# Editing a minibinder against the TBC1D9 GRAM domain

The starting design is an 80-residue minibinder that lays its strands against the GRAM domain of human TBC1 domain family member 9. All structures and binding outcomes here come from computation, not measurement.

Target: VKFHRLFGMPEEEKLVNYYSCSYWKGKVPRQGWMYLSINHLCFYSFLMGREAKLVIRWVDITQLEKNA

Starting design: ETFEKIIESDDDDDPTIDITIKVRDRSLRFRFNVEDNGGKLRFHFILDSDSSSSSGRYRFVLYVRGDDEPTIIETPPPNQ

Modelled complex:
């Protein structure tokens, strides 16, 4: 897994797990991968010449909910 | 104060899980296909925070089909 290179993370930011998922910005889904590390929730997708990259610290998350 | 959220796939529902993650004032939507991730997904989020936004602890639990032990992710609180 190339988590550290993709997101520029130090080796101390251990990857815990990763999942296949799609990120929905507006009406367009972007298929990619979510990576869970000890301090960050990250997402990467690269399809059709379009890149989506998200880096989110766990401490900045205020809510997590399942959608119906 | 401790908040706990459990998000899991349902046996007789859509084989996907949709979640919304709120980061400050942004809402981010993600959809997971259960079979693409090993057949059963359960996210168990535990937020251990106080009135101060500088302190928090999250624990994420993942169940894969057939697993008896969840994978737990626990973040340390911010320094200070």
């Amino acid at each position: 897994v190339k988590f550290h290179r993709l997101f520029g993370m130090p080796e101390e930011e251990k990857l815990v797990n990763y999942y296949s998922c799609s990120y929905w910005k507006g009406k367009v889904p972007r298929q990619g991968w979510m990576y869970l590390s000890i301090n960050h929730l990250c997402f990467y997708s690269f399809l059709m010449g379009r890149e989506a990259k998200l880096v989110i610290r766990w401490v900045d998350i205020t809510q997590l909910e399942k959608n119906a | 104060e401790t908040f706990e959220k459990i998000i899991e796939s349902d046996d007789d529902d859509d084989p996907t899980i949709d979640i919304t993650i709120k980061v400050r004032d942004r809402s981010l939507r993600f959809r997971f296909n259960v079979e693409d991730n090993g057949g059963k997904l359960r996210f168990h989020f535990i937020l251990d925070s106080d009135s101060s936004s500088s302190s928090g602890r999250y624990r994420f639990v993942l169940y894969v089909r057939g697993d008896d032990e969840p994978t737990i992710i626990e973040t340390p609180p911010p320094n200070q």

Binder strand 2 pairs backbone to backbone with the target's T62–N67 stretch, and strand 3 with target S22 and W24. Between these seams, binder I21, V23, L28, F30 and F32 cover a largely hydrophobic surface.

Each design below edits the incumbent, the best so far. Residues are the binder's unless labelled as the target's.

## F3Y and L47I

What's the binding outcome of F3Y with L47I?

Prediction: A slight improvement.

Neither original residue holds a steady target contact. Now Y3 rests against target Q63, and I47 against target T62. Both may help cover this strand edge, though their effects can't be separated. This becomes the incumbent.

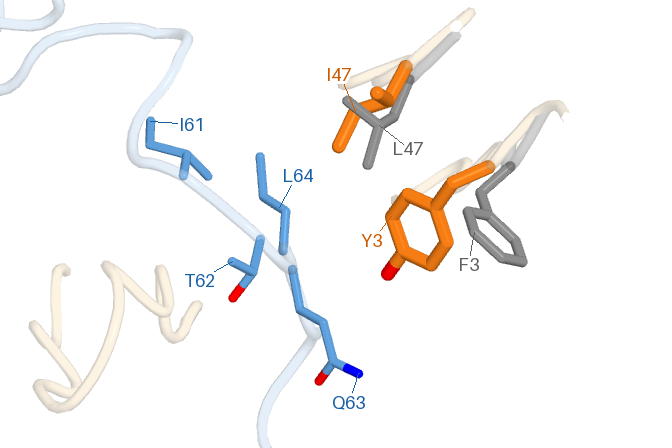
F3Y and L47I beside target I61, T62, Q63 and L64, with old side chains gray, new ones orange and target residues blue. Each close-up shows one of several predicted models, with close polar atoms joined by dashes; the text goes by what most predictions agree on, which may be fewer bonds.

## K5R

In what direction, if any, would K5R move binding?

Prediction: It stays put.

K5 only grazes target L64 and E65, while arginine forms a salt bridge with target E65. However, D10 loses its bridge to target K66, possibly cancelling the benefit. K5 stays.

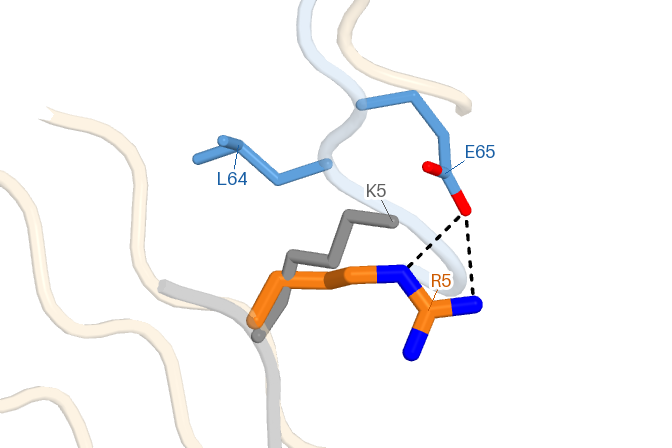
K5R beside target L64 and E65.

## K5M and T20M

Is K5M with T20M a gain or a loss for binding?

Prediction: Seemingly a wash.

M5 remains marginal. M20 keeps the backbone pairing with target E65 and leans on that residue, but gives up threonine's hydrogen bond to target N67, perhaps an even trade. Neither edit is kept.

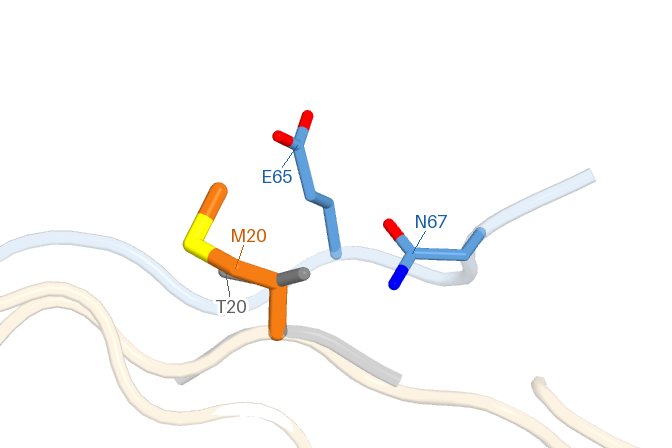
T20M beside target E65 and N67.

## K5F and R31E

Could K5F with R31E give the binder a tighter hold?

Prediction: No, a looser one.

F5 finds no steady contact. E31 still pairs with target S22, but replaces arginine's packing against target W24 with a hydrogen bond. Lost packing may matter, though either edit could be responsible. Both are dropped.

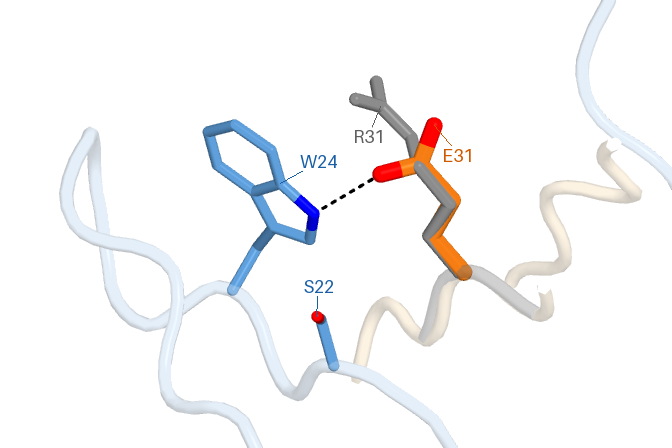
R31E beside target S22 and W24.

## F45L

Does F45L raise binding?

Prediction: It does, slightly.

On strand 4, phenylalanine touches target W58, I61 and L64, whereas leucine meets target Q63 and L64. The smaller hydrophobic side chain may fit this edge more comfortably. F45L joins the incumbent.

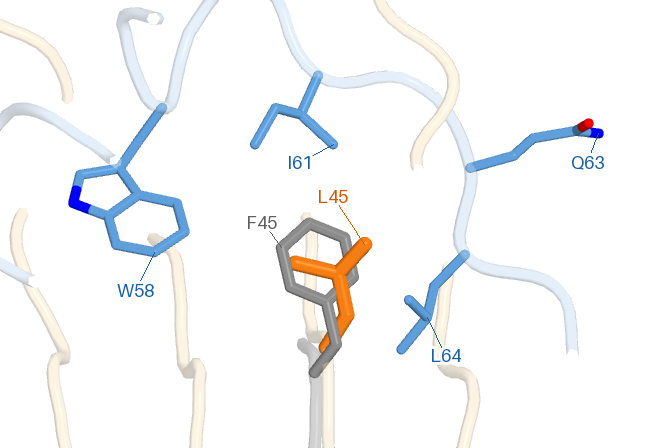
F45L beside target W58, I61, Q63 and L64.

## L62I

What does L62I do to binding?

Prediction: No meaningful shift.

This strand 5 position stays against target Y19, losing a backbone hydrogen bond to it while reaching target L36. The two isomers seem to serve about equally well, and L62 stays.

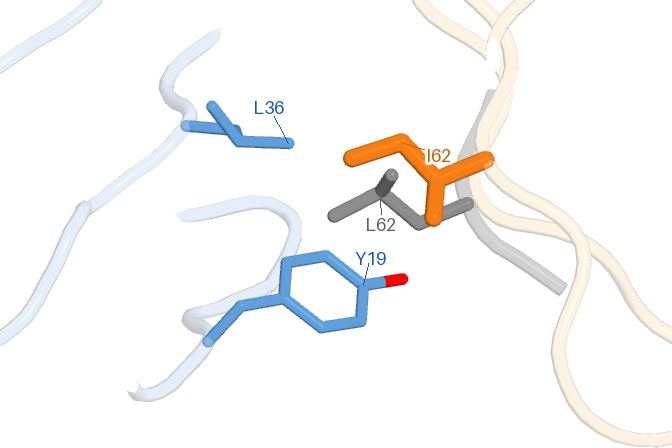
L62I beside target Y19 and L36.

## S54G and L62I

Which way, if any, would S54G with L62I move binding?

Prediction: Neither way.

Loop position 54 has no steady target contact before or after. I62 again touches target Y19 without leucine's backbone hydrogen bond. N37 also lets go of target Y19 and S20, with no evident net cost. The incumbent stands.

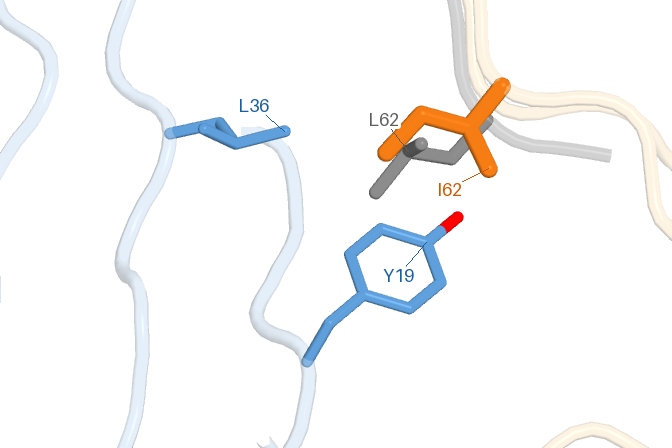
L62I with target Y19 and L36.

## D36E and Y58R

Does binding gain or lose from D36E with Y58R?

Prediction: Seemingly neither.

Loop position 36 merely brushes the target in either form. R58 keeps tyrosine's contact with target V59 and adds hydrogen bonds to the target backbone at W58, V59 and I61. These may only repay the cost of taking arginine out of water. Neither edit carries forward.

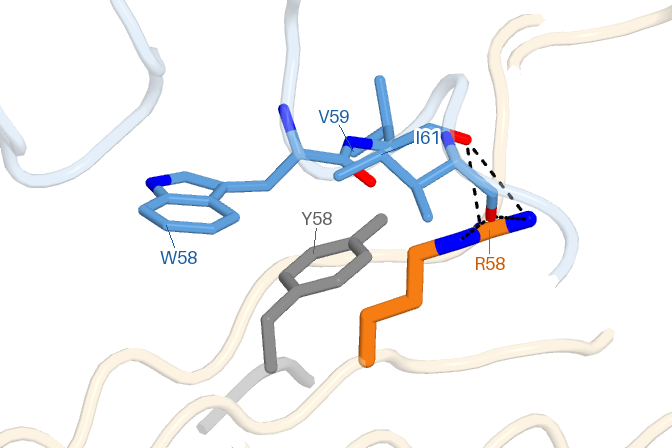
Y58R beside target W58, V59 and I61.

## I21L and Y58H

Could I21L with Y58H tighten the hold?

Prediction: No, the hold stays similar.

Position 21 shifts from target I61 to target L64. H58 leaves target V59 for target W58 and hydrogen-bonds to the nearby target backbone. This looks like an exchange of comparable contacts, and both edits are set aside.

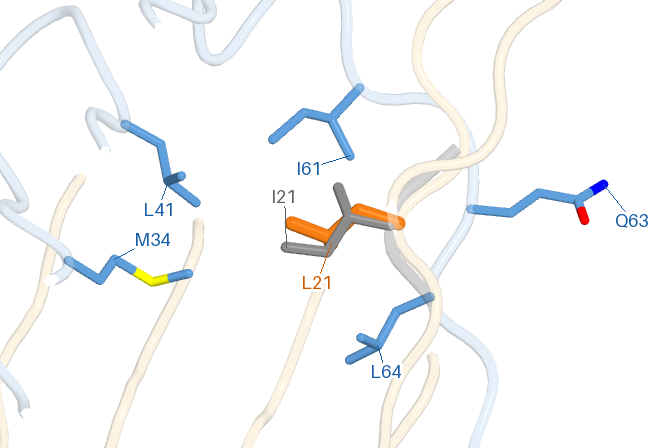
I21L among target M34, L41, I61, Q63 and L64.

## R31T and V34S

Does R31T with V34S raise binding?

Prediction: It does.

Like arginine, T31 pairs with target S22 and lies against target W24, but it also hydrogen-bonds to that tryptophan. E31 makes such a bond in a losing design, so threonine's retained packing or its preference for strands may matter more. Loop position 34 has no steady target contact either way, though an indirect contribution is possible. Both edits enter the incumbent.

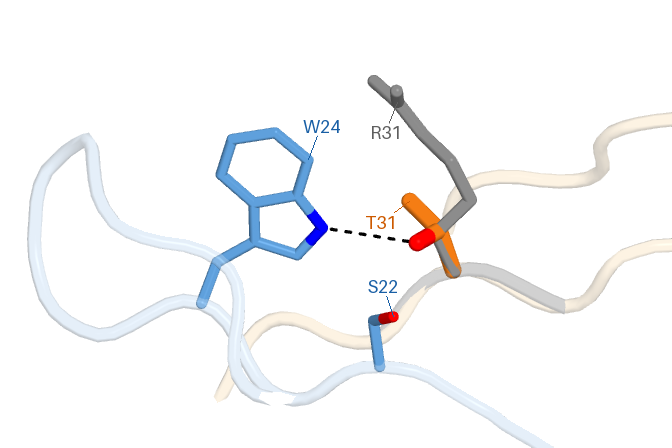
R31T beside target S22 and W24.

## K22N and F32D

What's the binding outcome of K22N with F32D?

Prediction: A reduction.

N22 preserves the strand pairing but turns lysine's salt bridge with target E65 into a hydrogen bond. F32 covers target Y19, C21 and M34, whereas D32 hardly reaches the target. A short, charged side chain probably suits this hydrophobic patch poorly, although the lost salt bridge could also hurt. Both edits are dropped.

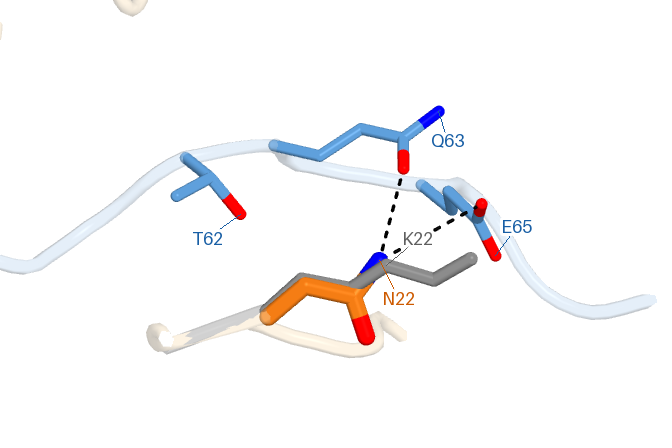
K22N beside target T62, Q63 and E65.

## L41W

In what direction would L41W move binding?

Prediction: It stays about level.

Leucine touches target Y19, while the bulkier tryptophan makes no steady target contact. F32 and N37 also leave that tyrosine, but V64 reaches it, perhaps compensating. The binder keeps L41.

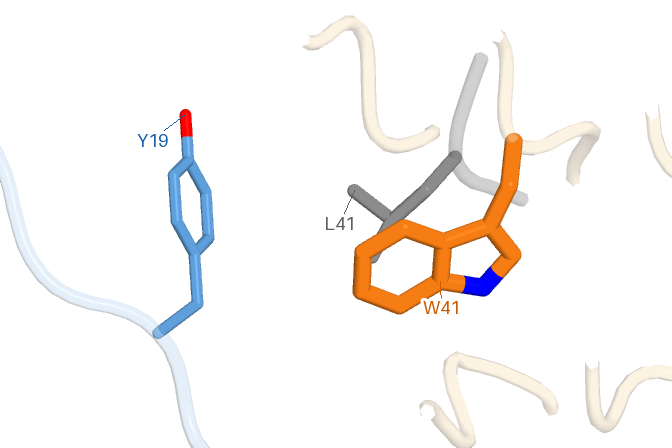
L41W beside target Y19.

## R29I and N37T

Is R29I with N37T a gain or a loss?

Prediction: Seemingly a large loss.

In the incumbent, R29 pairs with and lies against target W24, while N37 touches target Y19 and S20. The edited binder cannot be placed reliably, so there are no trustworthy new contacts to explain the drop. The incumbent stands.

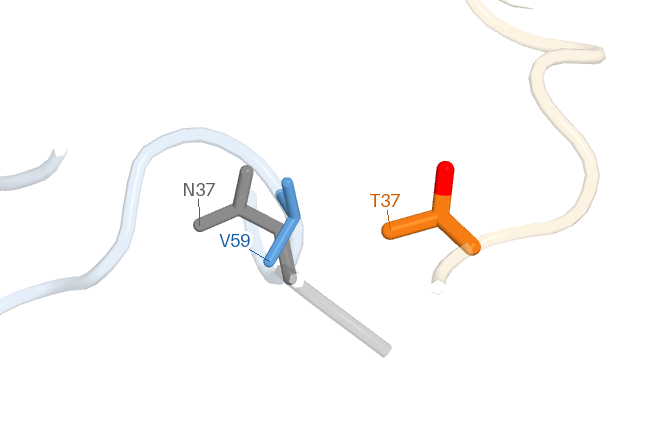
N37T with target V59, the old binder overlaid on the new pose.

## R29I and D36N

Could R29I with D36N give a tighter hold?

Prediction: No, a far looser one.

Again, the binder's placement is uncertain. D36 only skims target S20 in the incumbent, so suspicion falls on the shared R29I, which may disturb the pairing with target W24. That edit is never tested alone, however. Neither edit is kept.

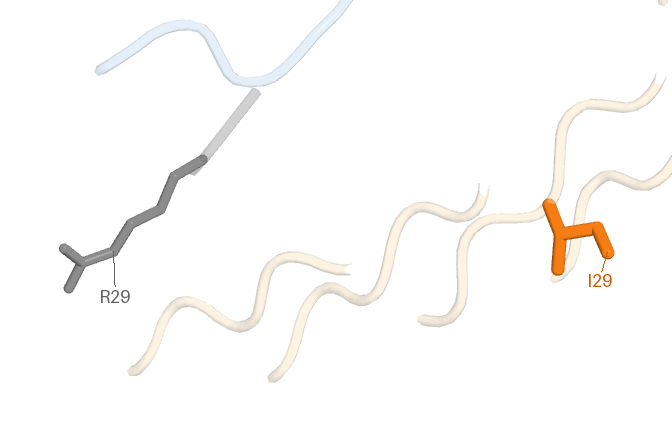
R29I, with the old binder overlaid on the new pose.

## Y58I and T75W

Does Y58I with T75W raise binding?

Prediction: It does, by a lot.

I58 preserves tyrosine's contacts with target W58 and V59. On strand 6, T75 scarcely reaches target V59, but W75 spreads over target N39, W58 and V59 and hydrogen-bonds to the asparagine. P77 also gains contact with target I38. The broad indole ring plausibly drives the gain, perhaps using room freed by the smaller I58, but neither edit is isolated. Both are kept.

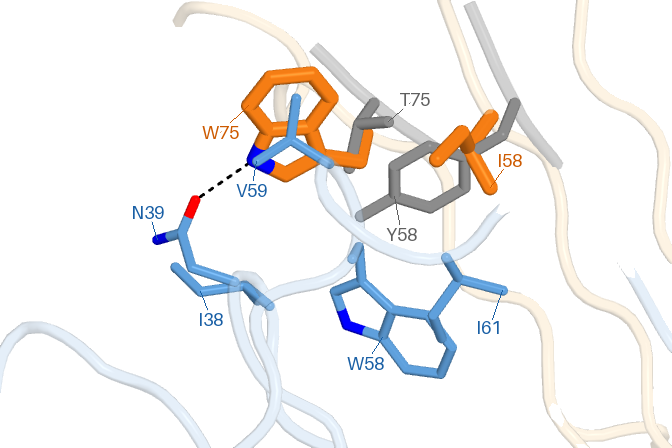
Y58I and T75W beside target I38, N39, W58, V59 and I61.

## The final design

The best design overall carries F3Y, R31T, V34S, F45L, L47I, Y58I and T75W. It has a confidently modelled interface and is predicted to bind far better than the start.

Final design: ETYEKIIESDDDDDPTIDITIKVRDRSLRFTFNSEDNGGKLRFHLIIDSDSSSSSGRIRFVLYVRGDDEPTIIEWPPPNQ

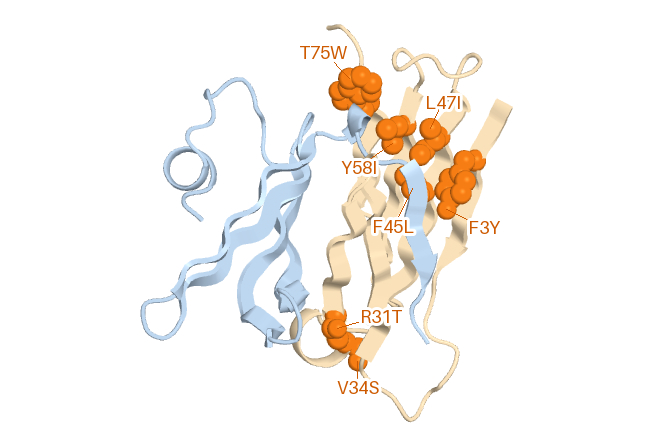
The final complex, with the target pale blue, the binder pale orange and side chains that differ from the start as orange spheres.

## What this target wants

The predictions favor a binder that pairs with both target strand edges, through positions 18–24 on one side and 29 and 31 on the other. Hydrophobic I21, V23, L28, F30 and F32 fill the space between, while D10, K22 and R24 meet opposite charges on target K66, E65 and D60.

Around that core, they favor leucine at 45, and tyrosine at 3 together with isoleucine at 47, along target T62–L64. Threonine at 31, tested with serine at 34, appears to suit target W24. The largest predicted gain pairs isoleucine at 58 with tryptophan at 75, over target N39, W58 and V59.

The predictions argue against charge at 32 combined with loss of K22, against K5F with R31E, and most strongly against designs containing R29I. Extra polar contacts alone are no guarantee: designs adding them at 5 or 58 leave predicted binding flat.